Q: What chemical problem does this site on the bacterial cell division protein FtsQ pose?

A: A binder has to satisfy the backbone hydrogen bonds of an exposed strand, cover aromatic and aliphatic side chains, and accommodate loops carrying both arginine and aspartate. All structures and outcomes here are computed, and none rests on a binding measurement.

Q: The target sequence is: MLTGERHYTRNDDIRQSILALGAPGTFMTQDVNIIQSQIERLPWIKQASVRKQWPDELKIHLVEYVPIARWNDQHMVDAEGNTFSVPAERTSKQVLPMLYGPEGSASEVLQGYRDMGQVLAKDRFTLKEAAMTARRSWQLTLNNDIKLNLGRGDTMKRLARFVELYPVLQQQAQTDGKRISYVDLRYDSGAAVGWAPLPPEESNQQQNQAQAEQQ

The starting 92-residue minibinder is: GLKELIKEFMELHAKAMGAEDATFIVTNNLDNPKSFKPEDLKGKDVEEVAILIYGYFFDDEPDEEEKKMKKVKEKLKKVPEFKEIIKKYENQ

Co-folded model of the target and the binder:
């Protein structure tokens, strides 16, 4: 008997975890602590509680990690910075931001993602991607696919510079019939702006807005 | 000439960053930022332009920036005008 909110866990995962203990015991001889520890080896399980209910039932309550972002392509990260894995087929429909960083830096990257996202949200931007290198250089991808290179310097000041520049850049893009592709802010007194041809941007924006309103 | 140097530099920078076109914006006064394209640098000598571009381009992440700058410098050497610029710059 499984209880708890289950987004990833299937009944077969639990059965296979128990079978991996080798020799199944009788109901009265199974050590629930061993079963609990075995279930908790599943990478997406944060906590499991196992109790015997006489005469022959196990009650298993599961708490899964809840992701807020993908981490380095093959992992997930939760709100507390815990990294975990889920089989790719079980997450393929989840739309989550992508975070990248050196091994073991998930909490640091998550904090940067939140801080920068909060600044950007004031101007209706959201982050699709946030990446930090081993030397702590940051790159961002916004919801409209603008890429920002913030580098290692005072990244929050550089991000604020982008926010201040954006209205001017948007006006120039509209005047020239182009879109902003990237803004490289790794300069103390300037920015390099990359331009690209307009996609069918009006139809994409209309489709995204219509889909959001219908959902 | 100088226009071709700047055009190739900005085009190489744009290609390295995945864009088709690029401008550089000077933001010393954010209320009235200036932009420049190759034509906007008319009248500057080559060393002034090279220093301006390389000075504004560098970040404190030398591994990736050095690779990008090496690629840009190698491309610029293939244009005859750039050989004169490189010789002048190396002698200083």
């Amino acid at each position: 008997m499984l209880t708890g909110e289950r987004h990833y866990t299937r009944n077969d995962d639990i059965r296979q975890s128990i079978l991996a203990l080798g020799a199944p015991g009788t109901f009265m001889t199974q050590d629930v602590n061993i079963i609990q520890s075995q279930i908790e080896r599943l990478p997406w399980i944060k906590q499991a509680s196992v109790r015997k209910q006489w005469p022959d039932e196990l009650k298993i309550h599961l708490v899964e990690y809840v992701p807020i972002a993908r981490w380095n392509d093959q992992h997930m990260v939760d709100a507390e910075g815990n990294t975990f894995s889920v089989p790719a087929e079980r997450t393929s429909k989840q739309v989550l931001p992508m975070l990248y960083g050196p091994e073991g830096s998930a909490s640091e990257v998550l904090q940067g993602y939140r801080d920068m996202g909060q600044v950007l949200a004031k101007d209706r931007f959201t982050l699709k991607e946030a990446a930090m290198t081993a030397r702590r250089s940051w790159q961002l991808t916004l919801n409209n696919d603008i890429k920002l290179n913030l580098g290692r310097g005072d990244t929050m000041k550089r991000l604020a510079r982008f926010v201040e520049l954006y209205p001017v850049l948007q006006q120039q893009a509209q005047t020239d019939g182009k879109r902003i592709s990237y803004v490289d802010l790794r300069y103390d007194s300037g920015a390099a702006v990359g331009w690209a041809p307009l996609p069918p941007e009006e139809s994409n924006q209309q489709q995204n807005q219509a889909q959001a309103e219908q959902q | 000439g100088l226009k071709e140097l700047i055009k190739e530099f900005m085009e190489l920078h744009a290609k390295a960053m995945g864009a088709e076109d690029a401008t550089f914006i000077v933001t010393n006064n954010l209320d009235n930022p200036k932009s420049f394209k190759p034509e906007d640098l008319k009248g500057k000598d080559v060393e002034e332009v090279a220093i301006l571009i390389y000075g504004y381009f560098f970040d404190d992440e030398p591994d990736e920036e050095e690779k990008k700058m090496k690629k840009v410098k190698e491309k610029l050497k293939k244009v005859p005008e750039f050989k004169e610029i490189i010789k002048k710059y190396e002698n200083q």

The first trial is H13Q+E20K+L30P. In the binder, helix residue H13 hydrogen-bonds to target Y182, strand residue E20 pairs with the backbone of target W195, and loop residue L30 has no lasting contact. What happens?

A: The set is expected to help greatly and becomes the current lead. Q13 hydrogen-bonds to target D184 and Y187, K20 leaves the interface, and P30 grazes target E164. Binder L52 also settles against target Y187 and G190. No single substitution can be credited.

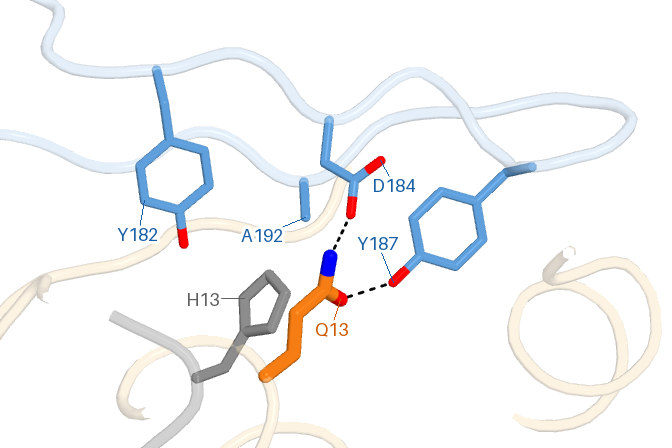
H13Q near target Y182, D184, Y187 and A192, with the old side chain gray, the new one orange and target residues blue. Each close-up shows one of several predicted models, with close polar atoms joined by dashes; the text follows the consensus of the predictions, so the two can differ.

Q: What about F9M+F24W+G55A? Binder F9 brushes target Y187, strand residue F24 rests on target A192, and G55, in the second helix, makes a backbone hydrogen bond with target D188.

A: This variant is far less likely to bind, by the model, and has no reliable placement. A larger ring at 24 or an added methyl at 55 could crowd the paired backbones, but the effects are not separated.

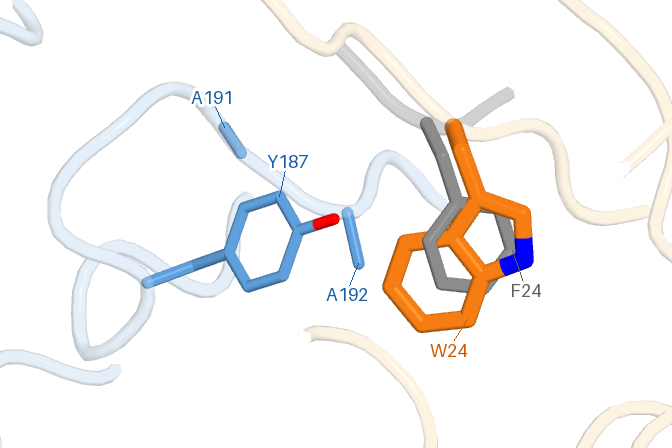
F24W with target Y187, A191 and A192.

Q: Binder Y56, in a loop, hydrogen-bonds to target D184 and R186 and lies against R186 and Y187. What does Y56A do?

A: It is expected to hurt badly, leaving the binding arrangement uncertain. Alanine is probably too small to cover the R186 and Y187 side chains.

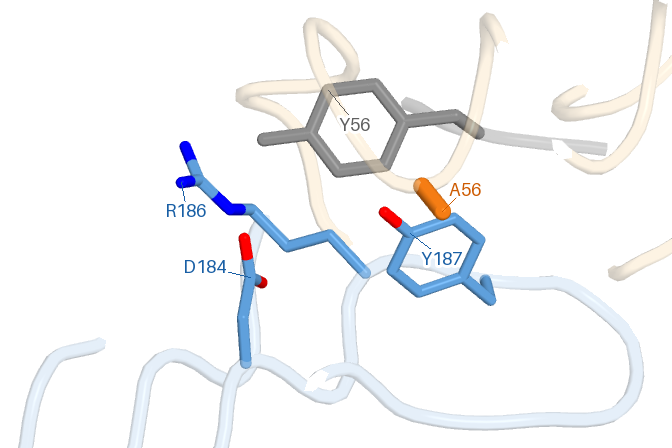
Y56A overlaid on the earlier pose, with target D184, R186 and Y187.

Q: Binder E66, in the third helix, forms a salt bridge with target R186. How does E66D fare?

A: Binding is less likely, by the model. D66 has no stable contact, and binder T27 loses its hold on target G190. The shorter acid may fall short of R186 in this particular design.

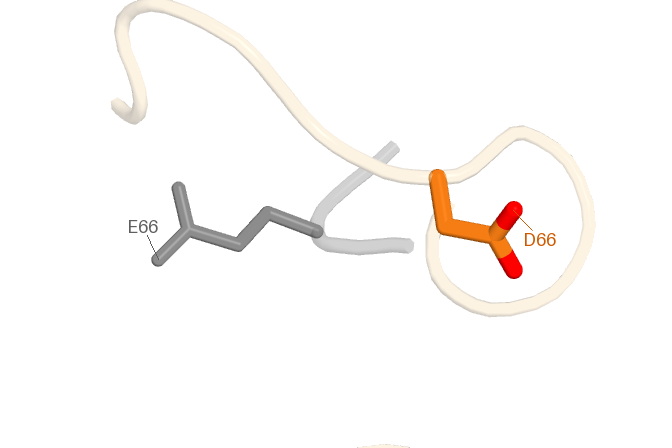
E66D, with the old binder overlaid on the new pose and no target residue near enough to draw.

Q: And E61R, at a binder loop position that only skims target R135?

A: That is expected to hurt. R61 still only skims R135, while binder G55 loses its backbone bond with target D188. Positive charge near the target's arginines may be unfavorable, though the contacts do not establish that.

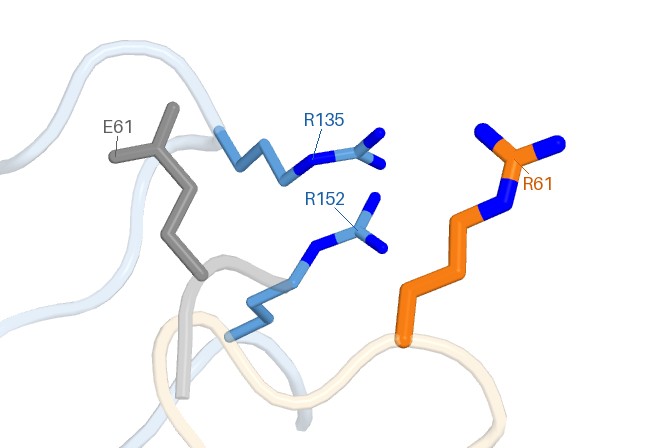
E61R with target R135 and R152.

Q: Binder loop residue F57 lies against target R158, Y187 and D188 and pairs with the backbone of R186. What follows from F57E?

A: It is expected to help, and joins the current lead. E57 keeps the backbone pairing, forms a salt bridge with target R158, and hydrogen-bonds to the backbone of R152 and G153. A flexible, polar side chain probably suits this charged patch better than a phenyl ring.

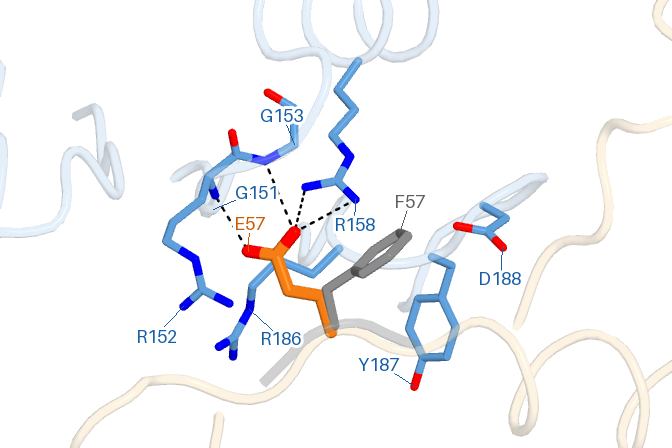
F57E with target G151, R152, G153, R158, R186, Y187 and D188.

Q: In this lead, binder E66 still bridges to target R186. What does E66W do?

A: The predicted outlook hardly changes, so the lead stands. W66 makes no lasting contact, suggesting that the bridge is dispensable here.

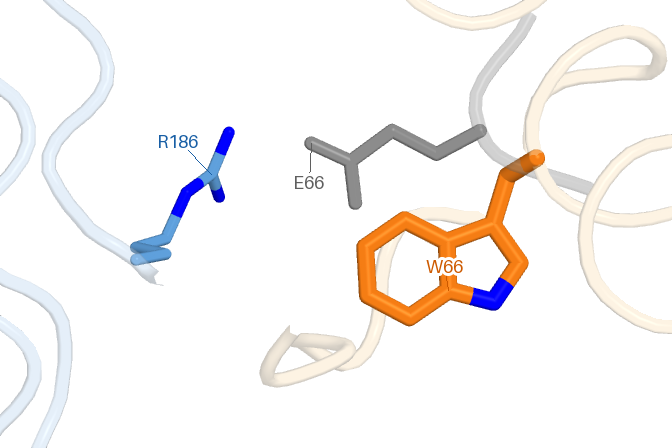
E66W with target R186.

Q: E57K reverses the charge of the binder residue that contacts target R158, R152 and G153. With what result?

A: Binding is about as likely, by the model, and E57 stays. K57 keeps the backbone pairing with target R186 and forms a salt bridge with D188 instead. With partners of both signs nearby, polarity seems to matter more than a particular charge.

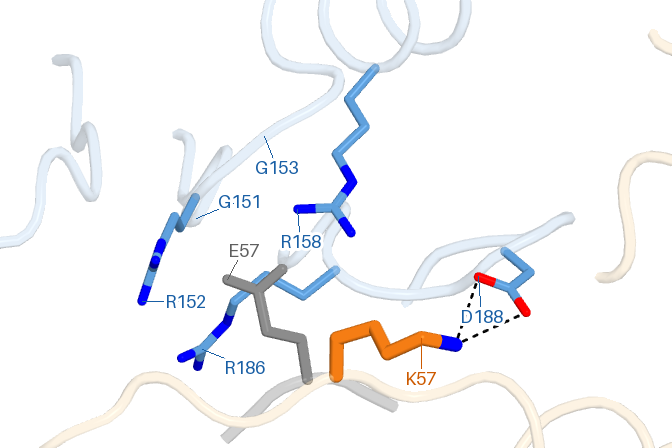
E57K with target G151, R152, G153, R158, R186 and D188.

Q: What if E66D shortens the binder's link to target R186 now that E57 is present?

A: It is expected to make little difference, and is not kept. This time D66 does bridge to R186, as does binder D59. The cost of a substitution apparently depends on the surrounding design.

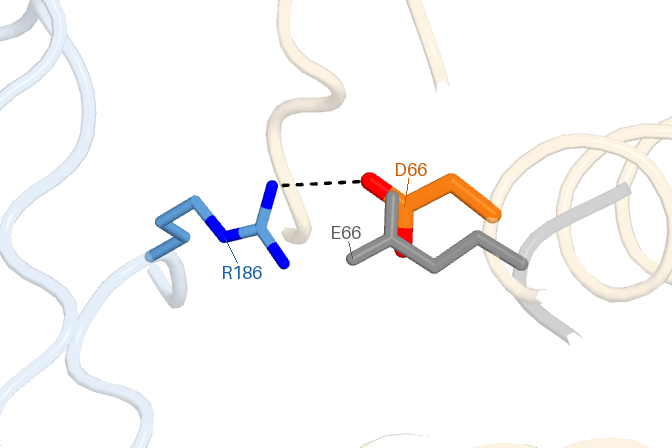
E66D with target R186.

Q: And E66Q, which removes the charge from that same bridge?

A: The prediction is again level, and E66 remains. Q66 only grazes target R186, while binder D59 forms a salt bridge with it, perhaps compensating.

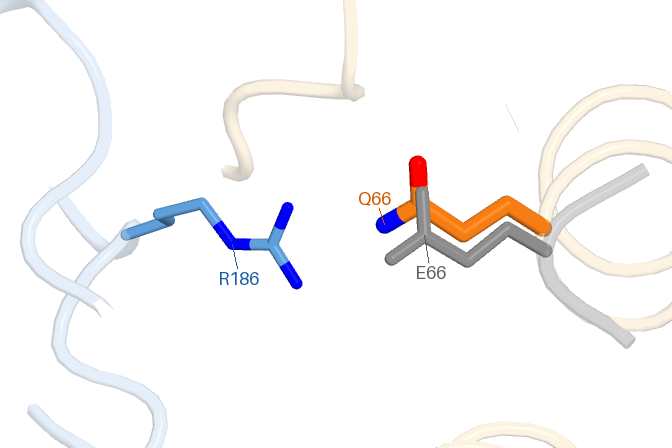
E66Q with target R186.

Q: Consider M17F+F24R+L52A. Binder M17, in the first helix, covers target Y182 and A192 through G194. F24 rests on target Y187 and A192, and L52, in the second helix, on Y187 and G190.

A: Together they are expected to hurt. F17 lies against target Y182 and D184, R24 scarcely reaches A191 and A192, and A52 keeps only Y187. Thinner nonpolar cover over the target strand is a plausible cause, without singling out one substitution.

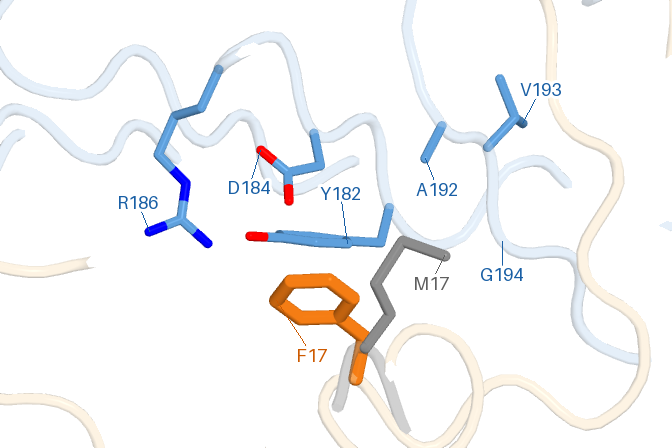
M17F with target Y182, D184, R186, A192, V193 and G194.

Q: Binder Q13 hydrogen-bonds to target D184 and Y187 and touches A192. What does the reversion Q13H do?

A: By the model, it leaves binding about equally likely, and Q13 stays. H13 also hydrogen-bonds to D184, so either polar residue seems adequate. This cautions against attributing the first trial's gain to glutamine.

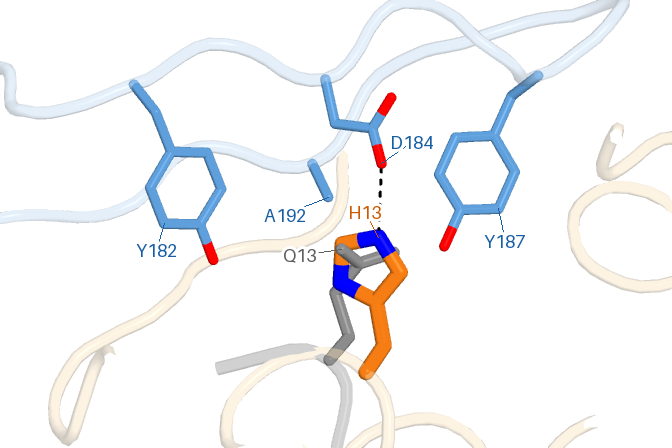
Q13H with target Y182, D184, Y187 and A192.

Q: How about A14Q+A22V+D31K? Binder A14 and D31 have no regular target partner, and strand residue A22 brushes target V193 and W195.

A: No real change is expected, and the set is left out. Q14 remains free, V22 lightly touches target A192 through W195, and K31 grazes target V168. These side chains probably engage too little to matter.

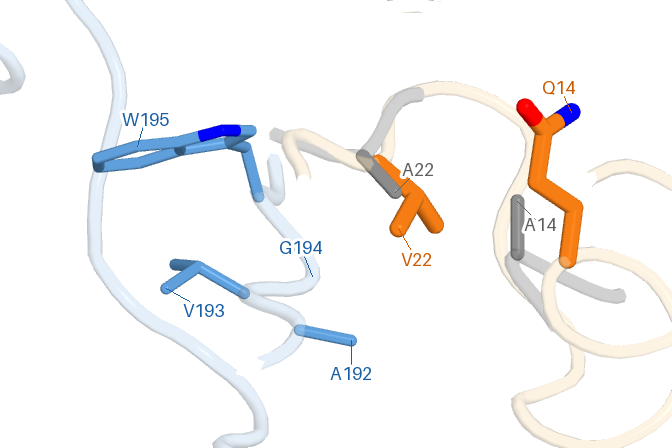
A22V and A14Q with target A192, V193, G194 and W195.

Q: What comes of L52M+E57Q+D60L? Binder L52 covers target Y187 and G190, E57 bridges to target R158, and loop residue D60 bridges to target R135 and R152.

A: Binding becomes much less likely, by the model, with no dependable arrangement. Removing two acids beside several arginines may be costly. Since position 57 tolerates lysine, D60L or L52M looks more suspect, but neither is tested alone.

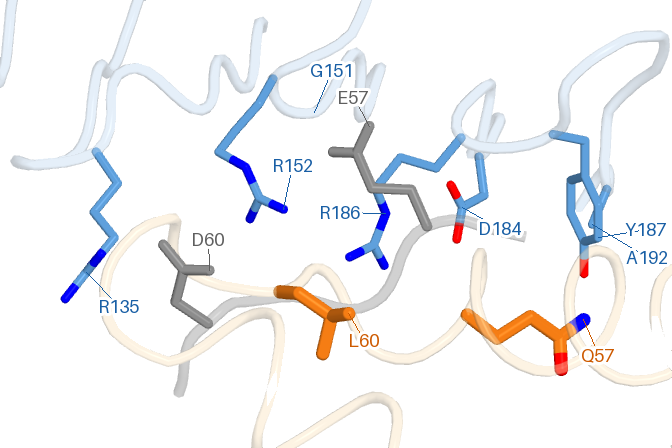
E57Q and D60L overlaid on the earlier pose, with target R135, G151, R152, D184, R186, Y187 and A192.

Q: F9A removes a ring from the binder's first helix that just reaches target Y187. What is the effect?

A: It is expected neither to help nor to hurt, and F9 is retained. A9 has no persistent contact, so the ring seems to add little. That points toward F24W or G55A in the second trial, without proving either responsible.

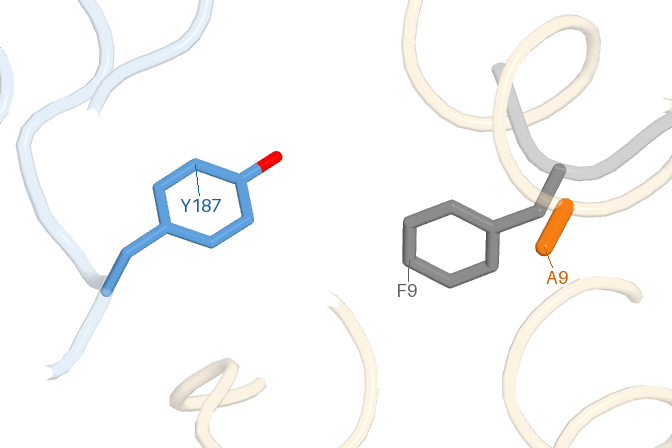
F9A with target Y187.

Q: Binder Y56 hydrogen-bonds to target D184 and R186, and lies against both of them and Y187. What about Y56M?

A: The model rates it about as likely to bind, and the lead is unchanged. M56 loses the hydrogen bonds but still covers R186 and Y187. Taken with the alanine result in the earlier lead, this suggests that bulk matters more than the hydroxyl.

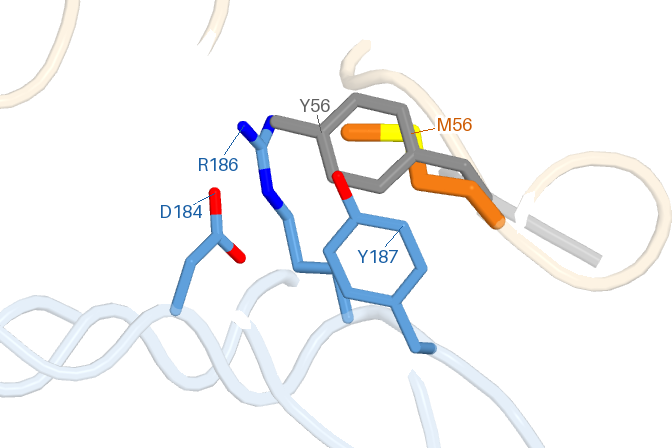
Y56M with target D184, R186 and Y187.

Q: Binder strand residue I25 touches target L165 and pairs with the backbone of A191. How does I25L fare?

A: Its expected effect is neutral, and it is not adopted. L25 keeps both interactions, as seems reasonable for a nonpolar side chain of equal size.

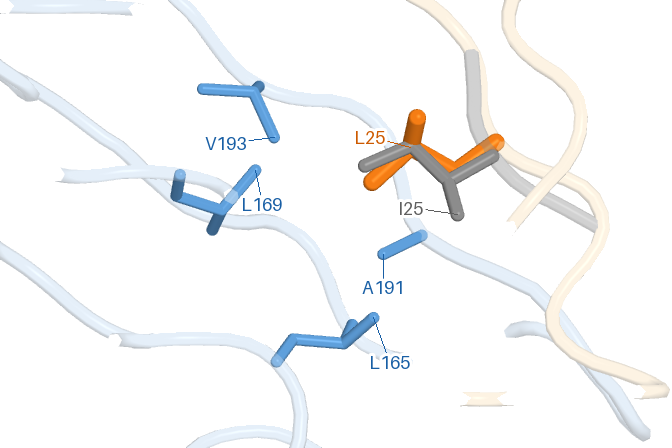
I25L with target L165, L169, A191 and V193.

Q: Which design is best overall?

A: The one carrying H13Q+E20K+L30P+F57E. It is far more likely to bind than the start, by the model, and its interface is predicted with confidence.

Its sequence is: GLKELIKEFMELQAKAMGAKDATFIVTNNPDNPKSFKPEDLKGKDVEEVAILIYGYEFDDEPDEEEKKMKKVKEKLKKVPEFKEIIKKYENQ

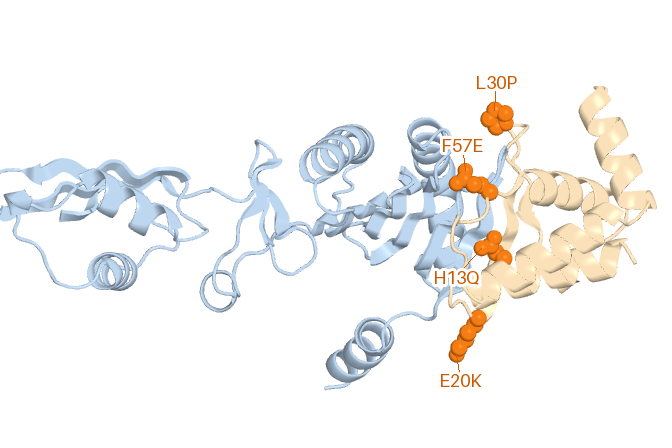
The whole final complex, with the target pale blue, the binder pale orange and the side chains that differ from the start as orange spheres.

Q: What does this target want from a binder?

A: The predictions favor backbone pairing from binder D21, T23, I25 and T27 to target W195, V193, A191 and S189, plus bonds from binder 55 and 57 to target D188 and R186. Nonpolar M17, F24 and L52 cover the target from Y182 to G194, while isoleucine or leucine at 25 meets target L165.

Among the other binder positions, 56 favors a bulky side chain, 57 a flexible charged one of either sign, and 13 a hydrogen-bonding partner for target D184. Position 66 is tolerant once E57 is present.

The predictions argue against alanine at 56, arginine at 61 and a return to phenylalanine at 57. They also favor keeping M17, F24, L52, G55 and the acidic D60 beside target R135 and R152, though that evidence comes only from combined substitutions.